# Mutating a minibinder against RNA 2',3'-cyclic phosphodiesterase

Target, RNA 2',3'-cyclic phosphodiesterase: MSEPKRLFFALELPEEVQQRIVDWRALSFPDDAGRPVAKANLHLTLAFLGEVSADKQRALAALAGRIRQPGFTLTLDDAGQWLRSRVVWLGTRQPPRGVLQLAGMLRAQAARSGCYQSPQPFHPHITLLRDARSAVPIPPPGFSWTFAVREFVLYESSFARGRTRYTALERYPFNEES

Starting minibinder: QEFKELYKFAEKSMKEFLKELEKLKKKYAGNPKKLKILDLLAIYFIHSYFNDPGAPTPKEMLKFIKEELKKR

A model of the two together, with the target as the first chain:
């Protein structure tokens, strides 16, 4: 019997956007502000599924594969901190309907399949620092990075040699713009 | 308590973590300062387990807590 996997649906960021994030973070926060998320791991989570059996993975992947919607653009122009989860994040002031609708559908599918889903509203964000100290100064806004989102991804999260690794298991292209 | 609602969603590794937390609460029962640290870390890690794909494994969470409780 295979062990369950920690799975999540997310948006992958273009490498150039990941690089802009890393550069901004390096200029904006002292080295002791928190534990930086590795460049390749920067992502926008849509729905966390938790530890999922192989059977449940297949069911959730099939449900996700039936979703039909057009792609959309994201603009990264907001930053903040969530003190309780100890996260410094980058986000968007004007979430596109596409990301809200997609996360809503994926989270509903997860809940119906028996995965825990937080009752808190979905807040699209990209975690920059984990284990952040209290009251990290957040620089004033001065960036606006826009990119096209053409697919969403099912990832496995694993932990080895003291590092988190995200492995793409399946990719779900959006329908063409109508 | 509040974790009872979440327990039904926990897989084997998180259930083992919760059992180990109870042992630590007994071990440090006479030390209110360390019990407060334990409680804060437990709340943080349990929330991360259920909400954050980047959270460490329950084994790593437990290791971190044990190391923190041994300080001073």
């Amino acid at each position: 019997m295979s062990e369950p996997k920690r799975l999540f649906f997310a948006l992958e960021l273009p490498e150039e956007v990941q690089q802009r994030i890393v550069d901004w973070r390096a200029l904006s926060f002292p080295d002791d502000a928190g534990r930086p998320v590795a460049k390749a791991n920067l992502h926008l989570t849509l729905a966390f599924l938790g530890e999922v059996s192989a059977d449940k993975q297949r069911a959730l992947a099939a449900l996700a594969g039936r979703i039909r919607q057009p792609g959309f653009t994201l603009t990264l122009d907001d930053a903040g901190q969530w003190l309780r989860s100890r996260v410094v994040w980058l986000g968007t002031r004007q979430p596109p309907r596409g990301v809200l609708q997609l996360a809503g559908m994926l989270r509903a599918q997860a809940a119906r399949s028996g995965c825990y889903q937080s009752p808190q509203p979905f807040h699209p964000h990209i975690t920059l620092l984990r284990d952040a100290r209290s009251a990290v100064p957040i620089p004033p806004p001065g960036f606006s990075w826009t990119f096209a989102v053409r697919e969403f991804v099912l990832y496995e999260s694993s932990f080895a040699r003291g590092r988190t690794r995200y492995t793409a298991l399946e990719r779900y292209p959006f329908n063409e713009e109508s | 308590q509040e974790f009872k609602e979440l327990y039904k969603f926990a897989e084997k590794s998180m259930k083992e973590f919760l059992k180990e937390l109870e042992k630590l609460k007994k071990k440090y029962a006479g030390n209110p300062k360390k019990l407060k640290i334990l409680d804060l870390l437990a709340i943080y890690f349990i929330h991360s387990y259920f909400n954050d794909p980047g959270a460490p494994t329950p084994k790593e969470m437990l290791k971190f807590i044990k190391e923190e409780l041994k300080k001073r």

Every structure and binding outcome here comes from prediction rather than experiment.

## Candidate 1: F9L

In the starting binder, the first baseline, F9 of helix 1 rests against the target's G114, C115 and Y116. With leucine there, the candidate is predicted to bind far worse and is set aside. No reliable pose emerges, suggesting that this target loop needs a broader, flatter side chain.

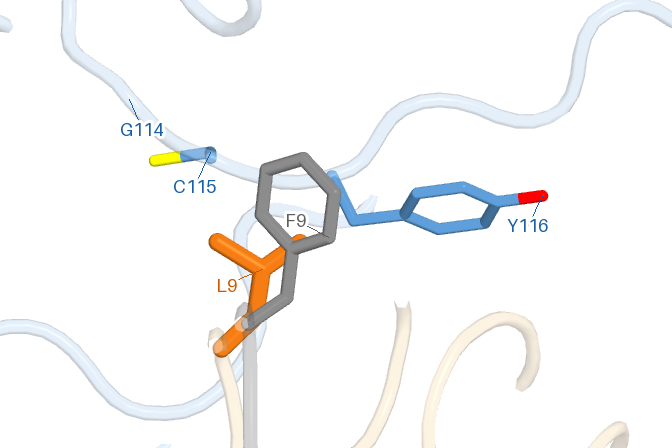
F9L beside target G114, C115 and Y116, with the old side chain gray, the new one orange and target residues blue. Here and below, any dashes link polar atoms that lie close in one sampled model; the text counts only contacts that most of the models share.

## Candidate 2: G54A

The binder's loop residue G54 makes a backbone hydrogen bond to target Y166. Alanine is expected to reduce affinity, so glycine stays. A54 touches target R130 and bonds to T164 instead, while binder Y44 loses contact with target R86. The added methyl group may shift the loop.

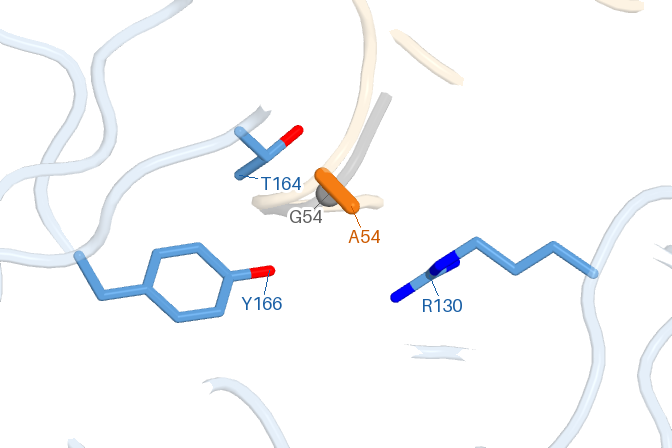
G54A with target R130, T164 and Y166.

## Candidate 3: F9L, E11F and D52G

F9L recurs alongside two loop mutations. Binder E11 lies against the like-charged target E51, while D52 forms a salt bridge with target R130 and a backbone hydrogen bond to R6. The combination is predicted to bind far worse than the baseline, and its placement is uncertain. F9L alone could account for that, so little is learned about the others.

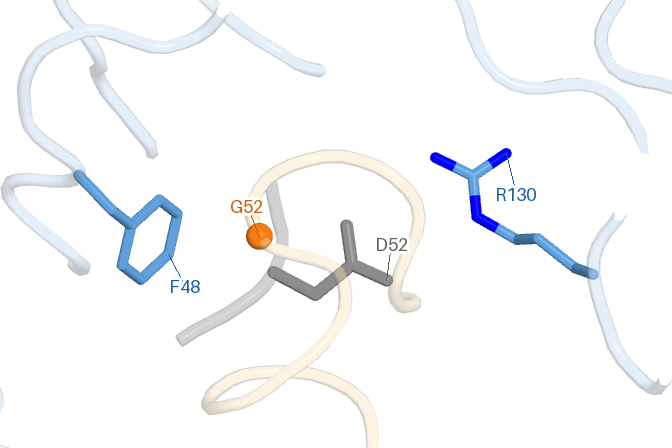
D52G with target F48 and R130.

## Candidate 4: L6K and T57V

L6, in binder helix 1, leans on target Y116, and the loop residue T57 meets target F159. These mutations are expected to reduce affinity and are dropped. No dependable pose results. Putting a charge into the hydrophobic contact with Y116 is a plausible cost, though valine may share the blame.

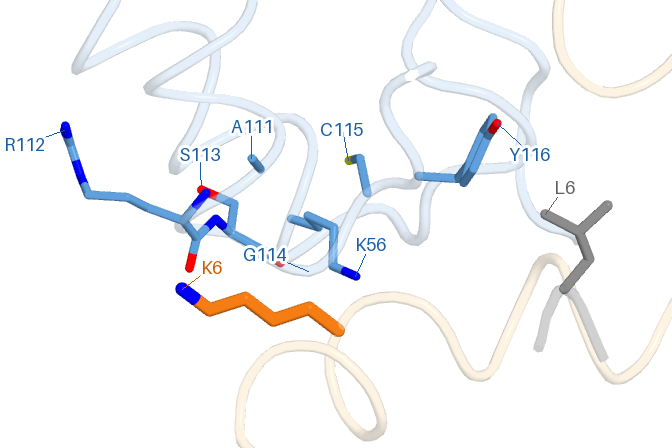
L6K, laid onto the earlier design's pose, near target G114, C115 and Y116.

## Candidate 5: L41D

L41, in binder helix 3, has no lasting contact with the target. The aspartate version is predicted to bind better and becomes the baseline. D41 forms salt bridges with target R86 and R133. Pairing one carboxylate with two arginines apparently outweighs the hydrogen bonds lost elsewhere, from binder S13 to target E51 and from binder Y44 to target D131.

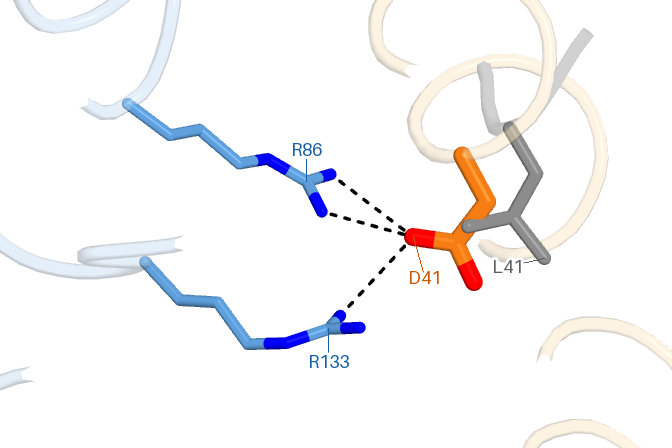
L41D with target R86 and R133.

## Candidate 6: F9Y, E11S and I43H

Binder F9 now lies against target C115 and Y116, E11 still adjoins target E51, and I43 in helix 3 makes no consistent contact. Together the mutations are expected to enhance affinity, and all three carry forward. Y9 preserves the ring's contacts, S11 only grazes E51, and binder H43 finds no stable partner. Relief of charge repulsion may help, but no mutation is tested alone.

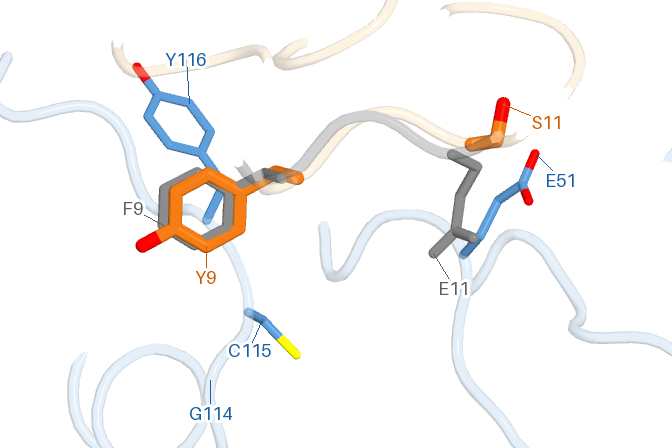
F9Y and E11S with target E51, G114, C115 and Y116.

## Candidate 7: D41E, F50Y and P53R

Binder D41 bridges target R86 and R133, and F50 in helix 3 contacts target Y116. The loop residue P53 nestles against target F8 and F48, its backbone bonded to S157. This candidate is predicted to bind far worse and is discarded. It has no trustworthy pose to inspect, though a long, charged arginine seems poorly suited to proline's aromatic surroundings.

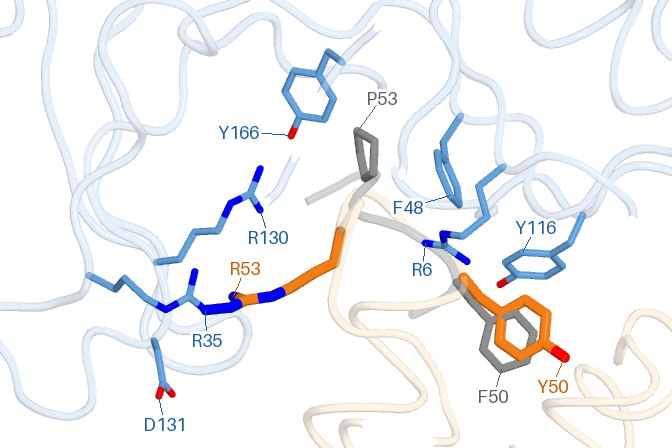
P53R and F50Y near target R6, F48, Y116 and R130.

## Candidate 8: Y9W

The binder's Y9 sits against target C115 and Y116. Tryptophan leaves predicted affinity about the same, and tyrosine stays. W9 keeps both contacts and also reaches G114, so the site seems to accept a larger aromatic ring without rewarding it.

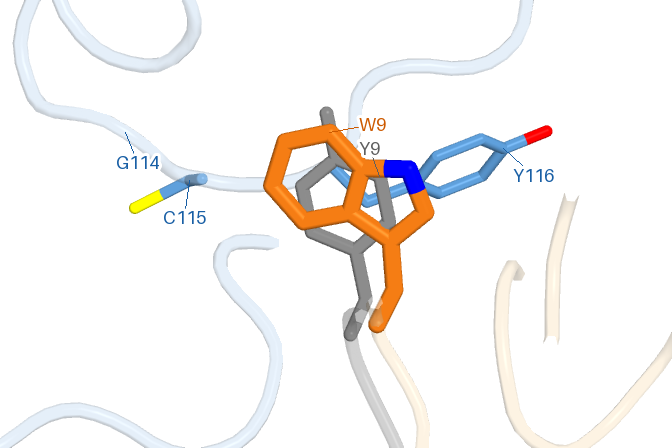
Y9W with target G114, C115 and Y116.

## Candidate 9: Y44R and D52Y

Y44, in binder helix 3, lies across target S85, R86 and D131 and hydrogen bonds to the D131 backbone. Binder D52 pairs with target R130. Replacing both is expected to reduce affinity, leaving the baseline in place. R44 brings positive charge beside target R86, Y52 keeps the backbone bond to R6 but lacks the salt bridge, and binder D41 loses both arginine partners. Poorer charge matching probably contributes.

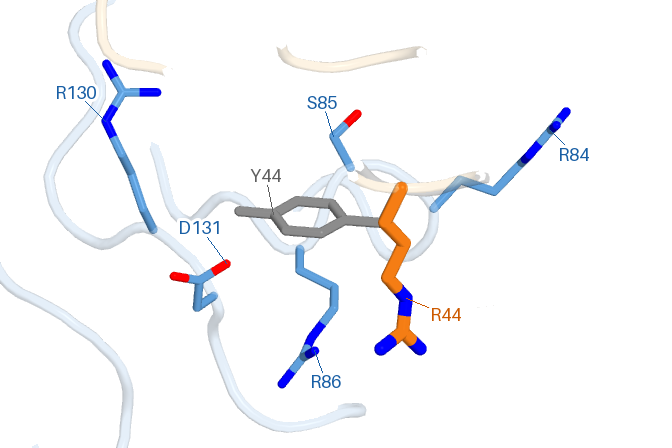
Y44R with target R84, S85, R86, R130 and D131.

## Candidate 10: Y9T and Y44F

These mutations replace the binder tyrosines that cover target C115 and Y116, and S85, R86 and D131, respectively. The result is predicted to bind far worse and is not kept. T9 loses its hold on the target, while F44 retains the packing but cannot make the hydroxyl's hydrogen bond. Losing the ring at 9 seems the larger cost, since F9L alone was so damaging.

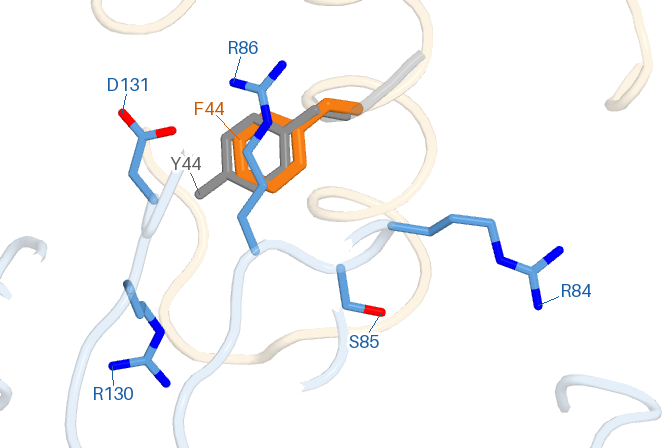
Y44F with target R84, S85, R86, R130 and D131.

## Candidate 11: L40D and T57P

L40, in binder helix 3, just brushes target R86, and T57 contacts target F159. The pair is expected to enhance affinity and joins the baseline. The contacts hardly change and do not explain the gain. D40 may benefit from nearby positive charge, or P57 may stiffen the loop.

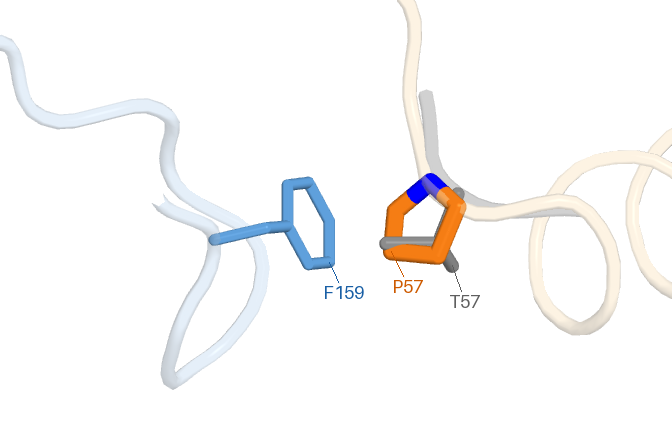
T57P with target F159.

## Candidate 12: Y9Q, D41L and P57S

Three binder contacts are involved: Y9 with target C115 and Y116, D41 with R86 and R133, and P57 with F159. Predicted to bind far worse, the candidate is dropped. S57 still meets F159, but Q9 merely skims target E51 and G114, and L41 has no partner. Removing an aromatic anchor and two salt bridges together is the likely cause.

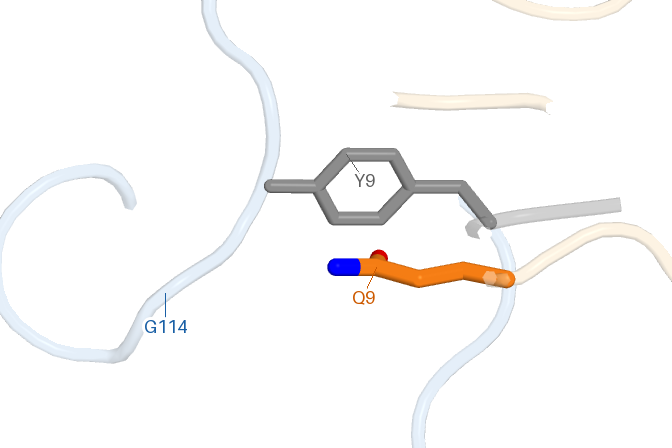
Y9Q near target G114, with the old binder laid onto the new pose.

## Candidate 13: D52E and P53Q

Binder D52 engages target R6 and R130, and P53 fits against target F8 and F48. The mutations are expected to reduce affinity sharply, and neither is retained. Yet E52 keeps aspartate's interactions, and Q53 adds hydrogen bonds to target H43 and T45. The contacts do not explain the loss; proline's rigidity or aspartate's shorter reach may matter more than extra bonds.

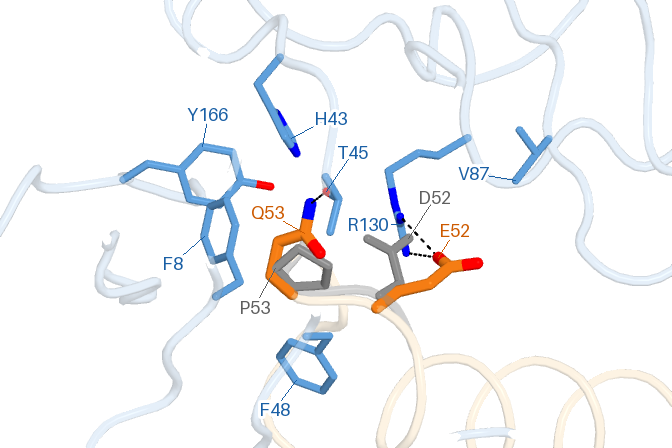
P53Q and D52E with target F8, H43, T45, F48, R130 and Y166.

## Candidate 14: D41Y and E68Y

Binder D41 pairs with target R86 and R133, while E68 in helix 4 only fringes R133. With tyrosine at both, the candidate is predicted to bind about as well as the baseline, which stands. Y68 remains peripheral. Y41 lies against target R86, D131 and R133 and hydrogen bonds to the last two, perhaps compensating for the missing salt bridges.

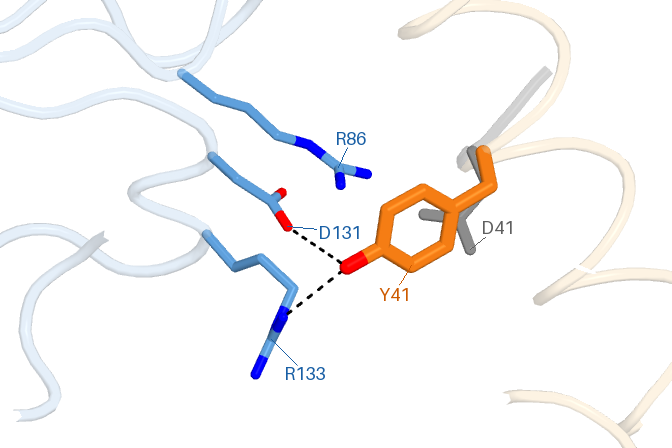
D41Y with target R86, D131 and R133.

## Candidate 15: H43D and Y49E

Both sites are in binder helix 3. H43 grazes target R84, while Y49 rests on target R6, bonds to it through the backbone and hydrogen bonds to E51. Little change in affinity is expected, and the mutations are not adopted. D43 and E49 form salt bridges with R84 and R6, respectively. Losing Y49's side-chain contacts and Y44's bond to target D131 may offset them.

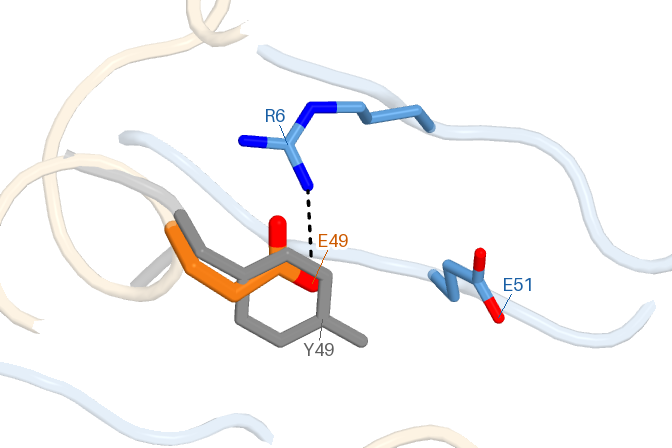
Y49E with target R6 and E51.

## Candidate 16: D41L, P53L and E68K

Binder D41 holds the two target arginines, P53 sits against target F8 and F48, and E68 lies at the edge of target R133. This combination is predicted to bind far worse and is set aside. L41 and K68 make no lasting contact, L53 only brushes target R130, and binder Y44 loses part of its grip. Two anchoring regions appear to loosen at once.

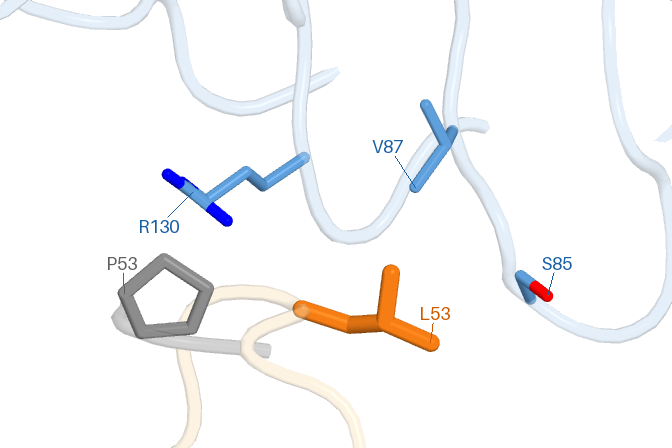
P53L near target S85, V87 and R130, with the old binder laid onto the new pose.

## Candidate 17: D41K, P53M and G54W

The binder's D41 and P53 are mutated along with G54, which now lightly touches target R130, T164 and Y166. Reduced affinity is expected, so the baseline holds. M53 keeps proline's partners and adds target H43, T45 and Y166, while W54 lies against R130. K41 faces the like-charged target R133, although binder D40 takes over both salt bridges. Repulsion or an altered loop may outweigh the added packing.

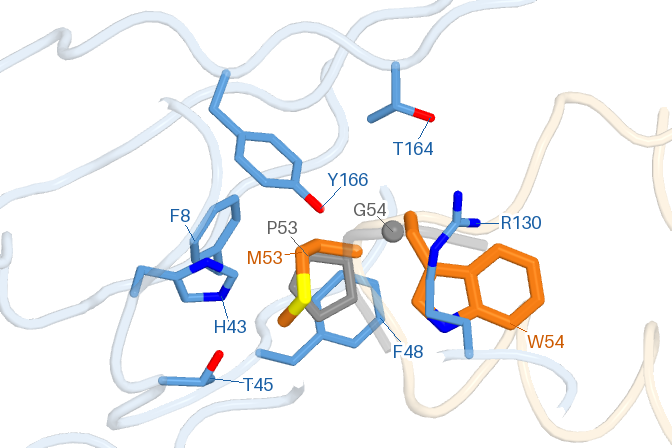
P53M and G54W with target F8, H43, T45, F48, R130, T164 and Y166.

## Candidate 18: D40S, Y44R and D52N

Binder D40 skirts target R86, Y44 covers S85, R86 and D131, and D52 pairs with R130. The candidate is predicted to bind worse and is not kept. S40 stays marginal, and N52 trades the salt bridge for a hydrogen bond. R44 pairs with target D131 but crowds R86, and binder D41 again loses both salt bridges. That loss accompanies both Y44R candidates, suggesting that arginine disturbs this charged cluster.

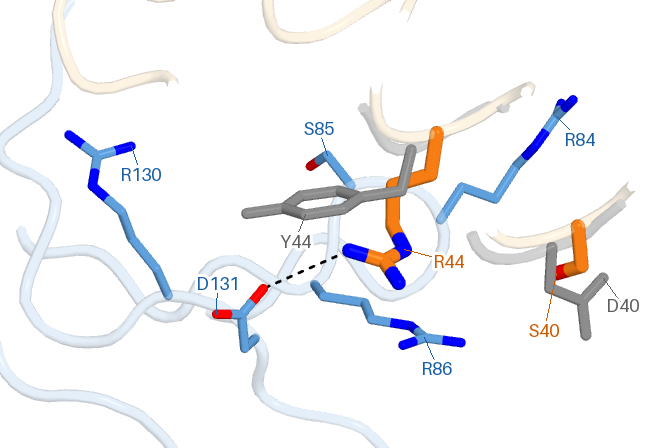
Y44R and D40S with target R84, S85, R86, R130 and D131.

## The resulting design

Candidate 11 is the best overall, carrying F9Y, E11S, L40D, L41D, I43H and T57P. It is predicted to bind far better than the starting design, with a confidently modelled interface.

Final sequence: QEFKELYKYASKSMKEFLKELEKLKKKYAGNPKKLKILDDDAHYFIHSYFNDPGAPPPKEMLKFIKEELKKR

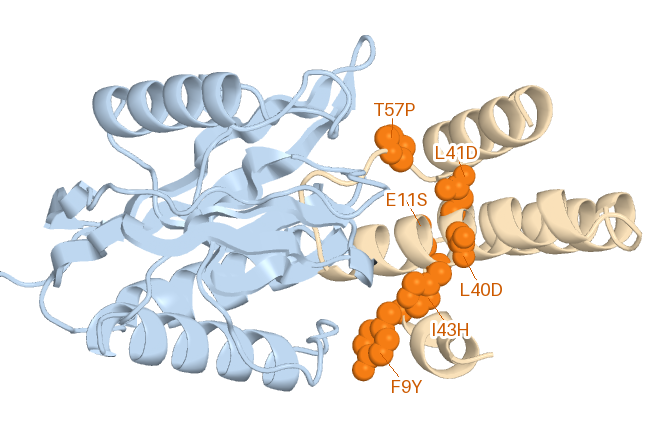
The final complex, with the target pale blue, the binder pale orange and side chains that differ from the start as orange spheres.

## What this target wants

The predictions favor an aromatic ring at binder position 9 against target C115 and Y116, with hydrophobic L6 and F50 also meeting Y116. Phenylalanine, tyrosine and tryptophan all serve at 9, whereas every candidate with a non-aromatic residue there is predicted to bind far worse.

Near target R86 and R133, they favor aspartate at binder 41, with tyrosine a possible alternative, and tyrosine at 44 reaching target D131. Positive charge at either position looks best avoided.

In the binder loop, they favor D52 facing target R130, P53 against F8 and F48, and glycine at 54, although the evidence for 52 and 53 comes only from combined mutations. Binder Y49 against target R6, and P57 and E60 against F159, complete the interface. Longer side chains in the 52–54 stretch are best treated with caution, since even those that add contacts appear in candidates expected to reduce affinity.